# A nanobody against a UPF0033 domain-containing protein from Pasteurellaceae

Target sequence: MEYQLDLTAYRCPLPLLMIKKALATLAKGDVLWVTLAAHSSVEDIRLLCDELGYEFQSKQPVNQTDKRLVFAIFLQ

Starting nanobody: EVQLVESGGGLVQAGGSLRLSCAASGSISSFYAMGWYRQAPGKQRVVVASIFNGGATLYSNSVKGRFTISRDNAKNTVYLQMNSLKPEDTAVYYCWLAEGLRIGYWGQGTQVTVSS

In silico complex, binder last:
């Protein structure tokens, strides 16, 4: 199942904490799509995915004026 | 021990709206998430929406933009506002509560039926 988590109202370090909480409620085979505010850092989230063995896939926005960050985490 | 009581299900025509409520009572020391599963006939239970103690919300792609989860912290109650309902939304909806990393409590379910 694919899920959407909108964290555009949160600033570092809260997005990492919220992503940890969301992943704990999901199952193997799920995909979590995360949206962060513009200029957010994703490096600590990428490291978390590496530690968990989950695939991390960043996506480019379709609209050049949309500077929010979007990425997908594939639960293994 | 925590008890979850769902309400607000029923029969509605396609395009209509329902609001589900889930009241949590009992010995709640703390929780980090509440939310809803649904199970359609012959299908596995799937997460519909979740709300975390920090206020962040999670939605399945099938309901995003149509359903809204919200919480009244004073009443330990979570709501699911279901708009633009479709026949494929027909299912038993279960409230759940997680106090740790795993969902620890579920309600008995409330039937939602959307007629075409």
């Amino acid at each position: 199942m694919e899920y959407q988590l909108d964290l555009t109202a949160y600033r570092c370090p809260l997005p990492l904490l919220m992503i940890k909480k969301a992943l704990a409620t999901l199952a193997k085979g799920d995909v979590l799509w995360v949206t962060l505010a513009a200029h957010s850092s994703v490096e600590d989230i990428r490291l978390l995915c590496d530690e968990l063995g989950y695939e991390f896939q960043s996506k480019q926005p379709v609209n050049q004026t949309d500077k929010r960050l979007v990425f997908a985490i594939f639960l293994q | 021990e925590v008890q979850l009581v769902e309400s607000g299900g029923g029969l509605v025509q396609a395009g209509g709206s329902l609001r589900l409520s889930c009241a949590a009572s009992g010995s709640i020391s703390s929780f980090y998430a509440m939310g809803w599963y649904r199970q359609a006939p012959g299908k596995q239970r799937v997460v519909v929406a979740s709300i975390f103690n920090g206020g962040a919300t999670l939605y399945s792609n099938s309901v995003k933009g149509r359903f809204t989860i919200s919480r009244d912290n004073a009443k330990n109650t979570v709501y699911l506002q279901m708009n633009s309902l479709k026949p494929e939304d027909t299912a038993v909806y279960y409230c759940w509560l997680a106090e740790g990393l795993r969902i620890g409590y579920w309600g008995q379910g409330t039937q939602v039926t959307v007629s075409s």

Residues are numbered sequentially along each chain, not by an antibody scheme. All structures and binding outcomes here are model predictions, and experiments could show otherwise.

The starting binder lies across a strand and a helix of the target. Its Val47, Tyr59 and Asn61 hydrogen-bond to the strand from Glu2 to Gln4. Its Tyr32, Phe52 and Trp96 rest against the helix at Lys21, Ala22 and Thr25, while the backbone of its Gly54 and Ala56 bonds to target Tyr10, in a loop.

## L58Y

Q: Briefly, L58Y and predicted binding?

A: It impairs it greatly. Binder Leu58, in CDR2, sits against target Tyr3 and Leu26. With tyrosine, no reliable pose emerges, perhaps because a rigid ring with a hydroxyl fits poorly where leucine nestles. The starting design remains the running best.

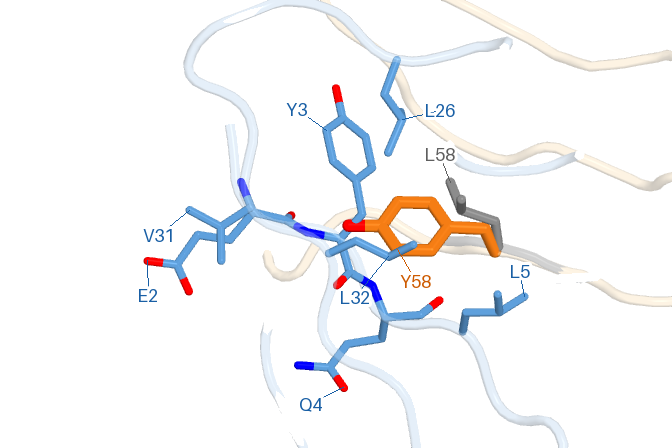
L58Y overlaid on the earlier pose near target Tyr3 and Leu26, with the old side chain gray, the new orange and target residues blue. The close-ups each come from a single predicted structure, whose polar contacts are dashed; a bond that most other predictions lack is treated as absent in the text.

## G55W and Y59H

Q: Hypothetically, would G55W with Y59H make binding worse or better?

A: Worse, in the model. In CDR2, tryptophan only grazes target Tyr10, as glycine does, and His59 keeps the backbone bond to target Gln4. These unchanged contacts explain nothing, and neither replacement can be singled out. Both are dropped.

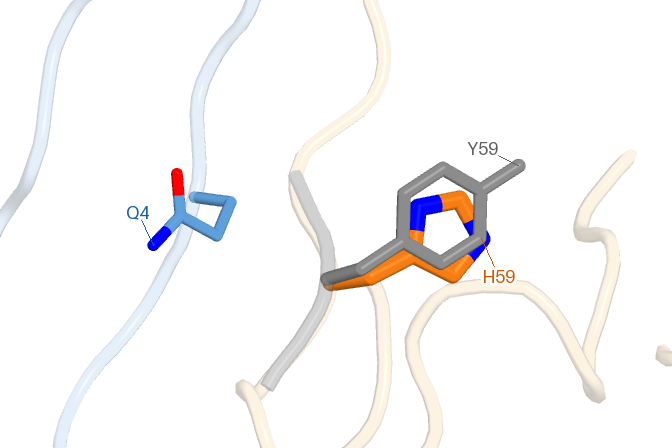
Y59H beside target Gln4.

## G54A and A56I

Q: Might you tell me whether G54A with A56I makes a weaker binder?

A: Yes, a far weaker one is predicted, with no dependable pose. In the running best, both CDR2 positions bond to target Tyr10 through their backbone, and Ala56 also presses against Tyr10 and Met18. Branched isoleucine may crowd that spot, though this pair cannot assign blame. The variant is set aside.

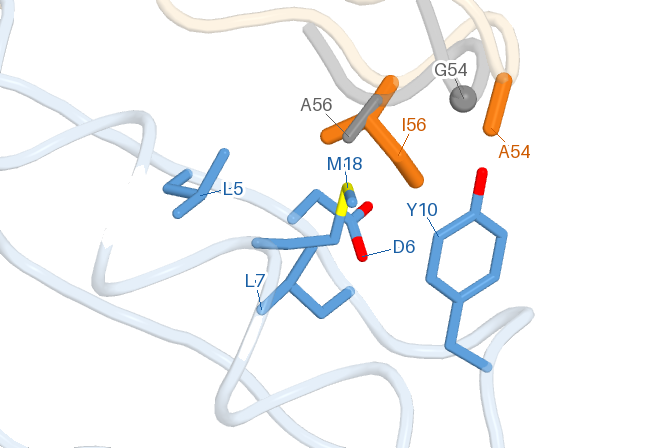
G54A and A56I near target Tyr10 and Met18.

## Y32F and G54A

Q: In short, Y32F with G54A and predicted binding?

A: The pair improves it. In CDR1, Phe32 lacks tyrosine's hydroxyl, keeps the contact with target Lys21 and adds Thr25. Ala54 retains its bond to target Tyr10 and now touches Met18. Extra nonpolar contact may help, but the credit cannot be divided. Since Ala54 is tolerated here, A56I becomes the likelier cause of the previous loss. This variant becomes the running best.

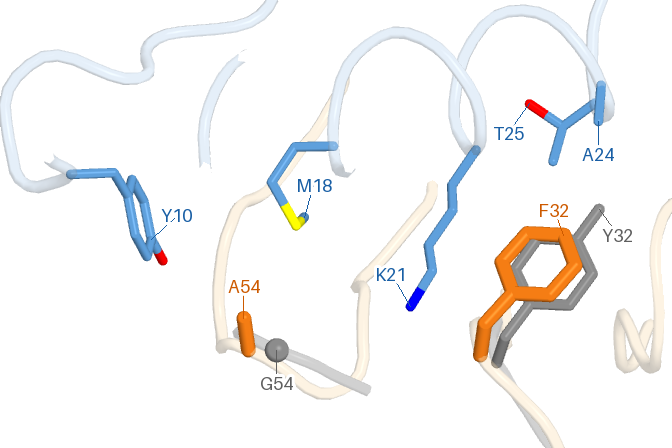
Y32F and G54A with target Tyr10, Met18, Lys21 and Thr25.

## A33M

Q: Would A33M, hypothetically, make this binder worse or better?

A: Far better, by prediction. Ala33 in CDR1 has no lasting contact, whereas methionine reaches target Lys21 and Ala22. The neighbors rearrange: binder Phe31 gains target Leu17, Met18 and Lys21, while Phe32 gives up its packing on Lys21 and Thr25, and Phe52 loses Ala22. The long, flexible side chain probably fills a gap and reseats the loop on the helix. Met33 joins the running best.

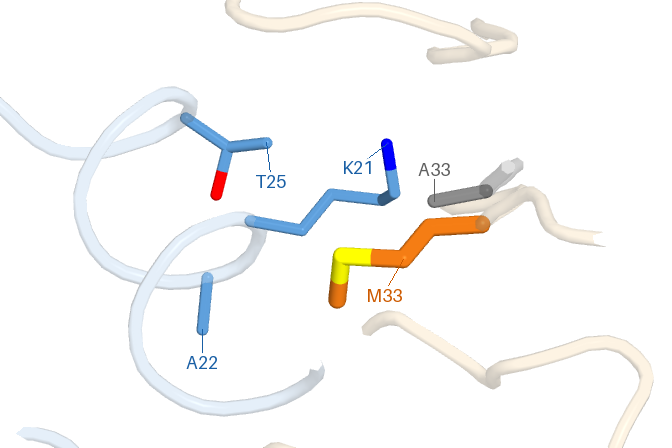
A33M with target Lys21, Ala22 and Thr25.

## A56F and Y59L

Q: I wonder, does A56F with Y59L weaken binding?

A: Yes, severely in the model, which finds no convincing pose. Binder Ala56 lies against target Tyr10 and Met18, and Tyr59 pairs its backbone with target Gln4. Leucine could in principle keep that bond, so bulk at 56 is again suspect, though not isolated. Neither replacement is kept.

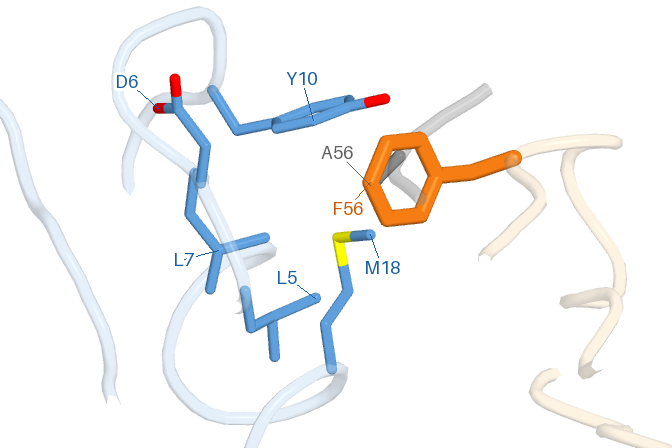
A56F near target Tyr10 and Met18.

## F32L

Q: Briefly, what does F32L do to predicted binding?

A: It impairs it. Binder Phe32 now only brushes target Lys21. Leucine packs against that lysine, and Met33 gains target Thr25, but binder Phe31 loses Leu17, Met18 and Lys21. The ring at 32 may therefore work indirectly, holding its neighbor against the helix. Phe32 stays.

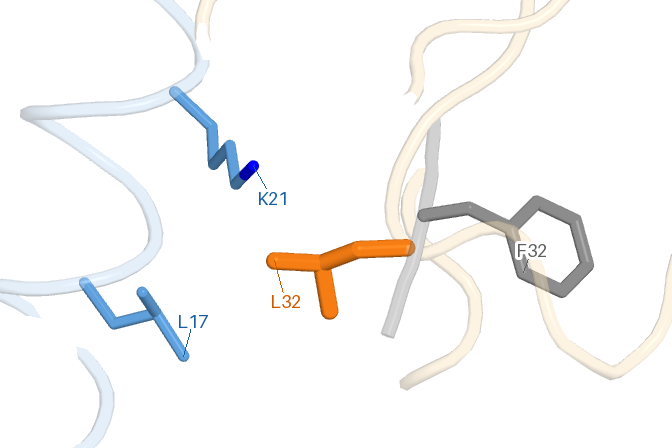
F32L with target Leu17 and Lys21.

## F52D and G100Q

Q: Supposing we make F52D and G100Q, is binding worse or better?

A: Much worse, as computed, and the pose becomes uncertain. Phe52 in CDR2 covers target Met18 and Lys21, and Gly100 in CDR3 makes a backbone bond to Lys21. Aspartate puts a charge against a largely nonpolar patch, a plausible cost, but glutamine may contribute too. Both are discarded.

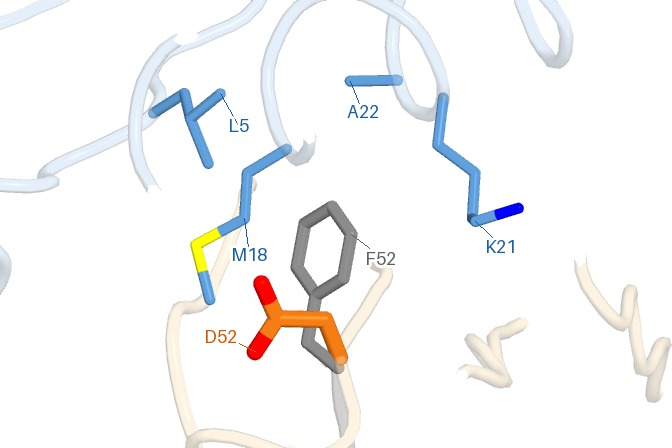
F52D overlaid on the earlier pose near target Met18 and Lys21.

## G55T and L58W

Q: Could you tell me whether G55T with L58W gives a weaker binder?

A: Yes, the prediction is far weaker, without a trustworthy pose. Binder Gly55 hardly meets target Tyr10, while Leu58 rests on target Tyr3. The result echoes L58Y, suggesting that large rings fit badly here, although threonine could also strain the loop. The running best is unchanged.

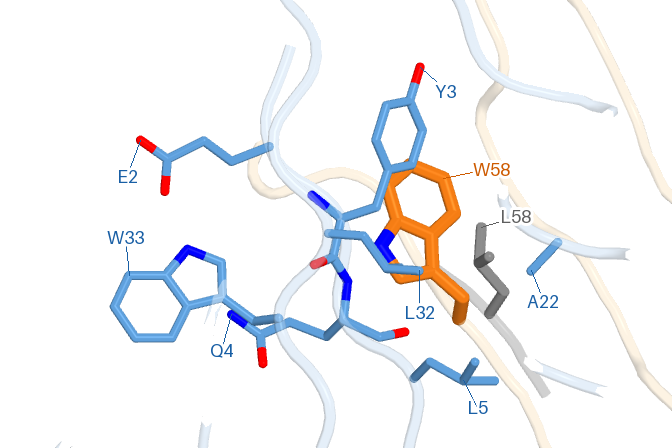
L58W overlaid on the earlier pose near target Tyr3, Leu5 and Leu32.

## F52W

Q: F52W and predicted binding?

A: Impaired. Binder Trp52 keeps target Met18 and picks up Leu5 and Ala22, but lets go of Lys21. Touching more residues does not ensure a better fit, and the larger ring may sit awkwardly between strand and helix. Phe52 is retained.

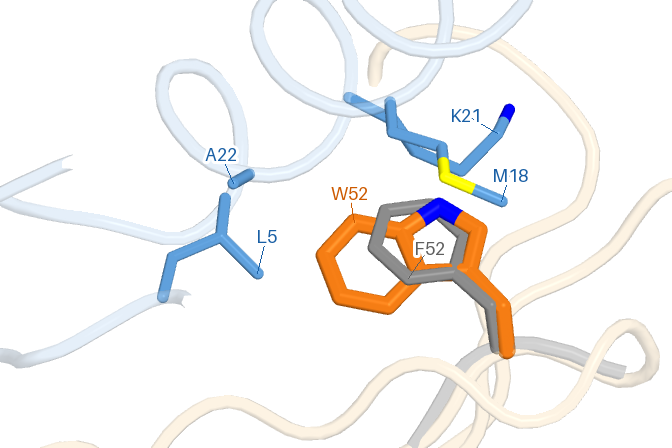
F52W among target Leu5, Met18, Lys21 and Ala22.

## M33L

Q: Hypothetically, would M33L make the binder worse or better?

A: Neither, as it is predicted to bind about equally. Leucine holds target Lys21 but loses Ala22, while binder Leu58 gains target Leu32. A medium-sized hydrophobic side chain seems sufficient at 33. The running best keeps methionine.

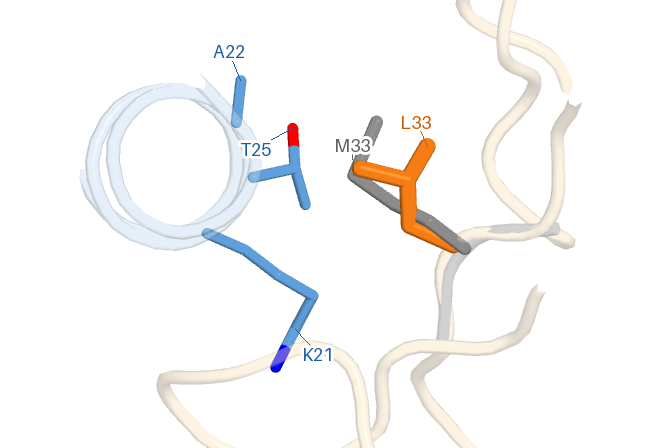
M33L with target Lys21, Ala22 and Thr25.

## L58G and Y59F

Q: I was wondering, does L58G with Y59F make binding weaker?

A: Yes, far weaker in the model, with no secure pose. Glycine removes the binder side chain that meets target Tyr3 and may loosen the backbone beside the bond from 59 to target Gln4. Phenylalanine removes only a hydroxyl, so L58G is the likelier cause, though untested alone. Neither is carried forward.

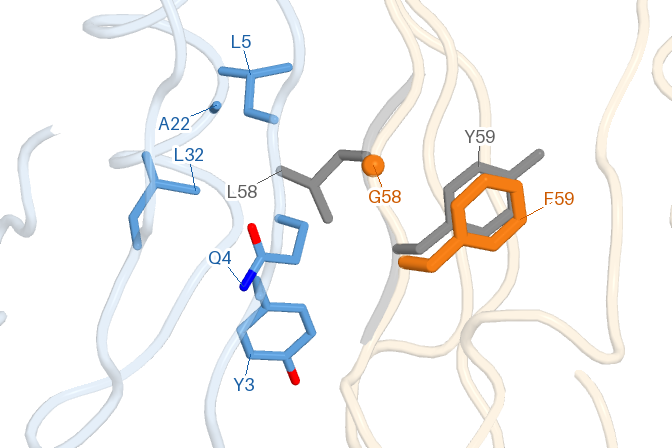
L58G and Y59F overlaid on the earlier pose near target Tyr3 and Gln4.

## G55S

Q: Briefly, G55S and predicted binding?

A: It impairs it. Serine, like glycine, just skims target Tyr10, but neighboring binder Ala56 loses target Met18. The loop may need a backbone shape that glycine adopts most easily, which would also fit the variants carrying tryptophan or threonine here. Gly55 stays.

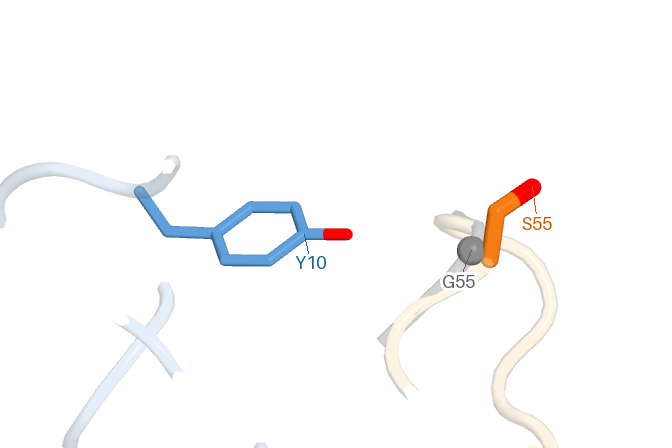
G55S beside target Tyr10.

## F52V

Q: Would F52V be expected to make binding worse or better?

A: Far worse. Valine keeps target Met18 but no longer reaches Lys21. Binder Phe31 also loses Met18, and binder Glu99 loses its backbone bond to Lys21. Phenylalanine apparently supports contacts in both other CDRs, and being hydrophobic is not enough to replace it. The replacement is dropped.

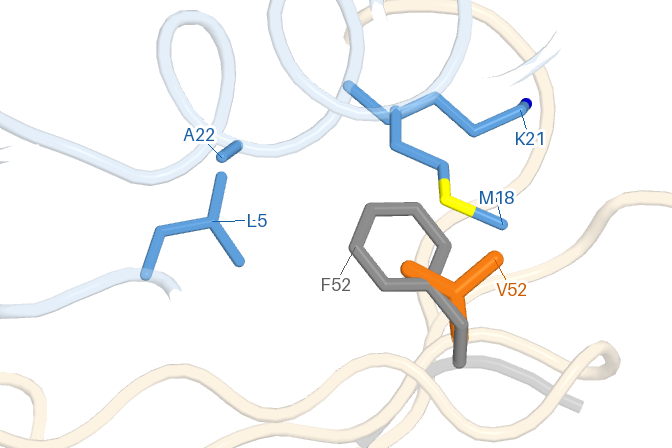
F52V among target Leu5, Met18, Lys21 and Ala22.

## G104D

Q: Might you say whether G104D makes a weaker binder?

A: Not weaker, just about equivalent in the prediction. Neither glycine nor aspartate at this CDR3 position makes lasting contact with the target, so the charge probably has little to act on. The running best stands.

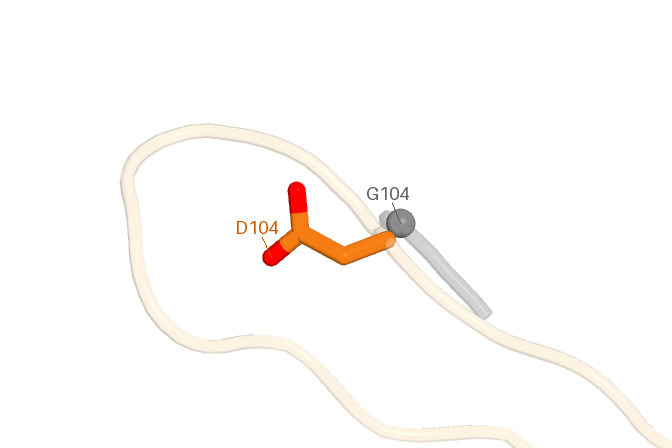
G104D, with no target residue near enough to draw.

## G100I

Q: In brief, G100I and predicted binding?

A: It impairs it. The binder's backbone bond from 100 to target Lys21 survives, but binder Phe31 loses Lys21 and binder Ile103 loses target Thr25. A branched side chain may stiffen or shift CDR3 and disturb nearby packing. Gly100 is kept.

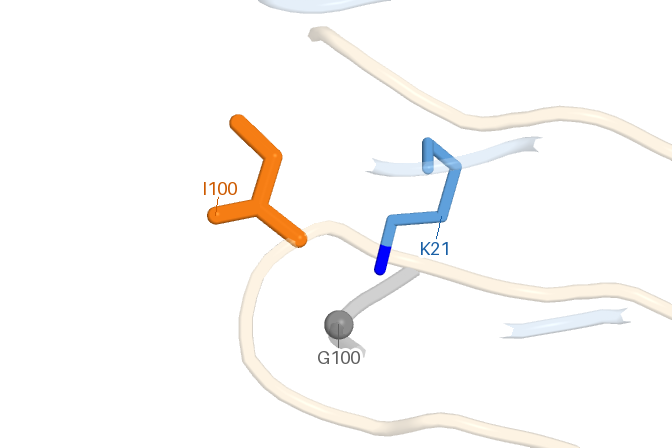
G100I beside target Lys21.

## What this target wants

The overall best carries Y32F, A33M and G54A. It has a confidently modelled interface and is predicted to bind far better than the starting design.

Final sequence: EVQLVESGGGLVQAGGSLRLSCAASGSISSFFMMGWYRQAPGKQRVVVASIFNAGATLYSNSVKGRFTISRDNAKNTVYLQMNSLKPEDTAVYYCWLAEGLRIGYWGQGTQVTVSS

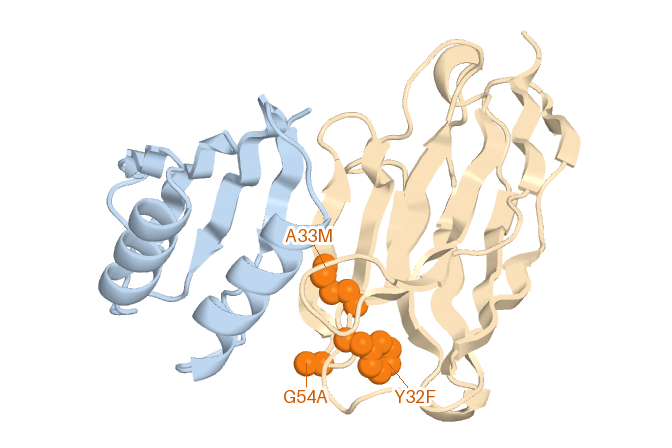
The final complex, with the target pale blue, the binder pale orange and side chains that differ from the start as orange spheres.

The predictions favor hydrophobic cover for the target helix around Met18 and Lys21. On the binder, that means phenylalanine at 52, methionine or leucine at 33, and phenylalanine over leucine at 32, apparently to position Phe31. In CDR3, Glu99 and Gly100 bond to target Lys21 through their backbone, while Trp96 and Ile103 meet Thr25.

At target Tyr10, the predictions favor a compact binder loop of Ala54, Gly55 and Ala56. Along the target strand, the favored design keeps Leu58 against Tyr3 and the hydrogen bonds from Val47, Tyr59 and Asn61, although the replacements at 59 never come alone.

The predictions argue against resizing Phe52, replacing Gly55 or Gly100, or putting a large ring at 58. With less certainty, since the evidence comes from pairs, they also disfavor bulk at 56, glycine at 58 and a negative charge at 52.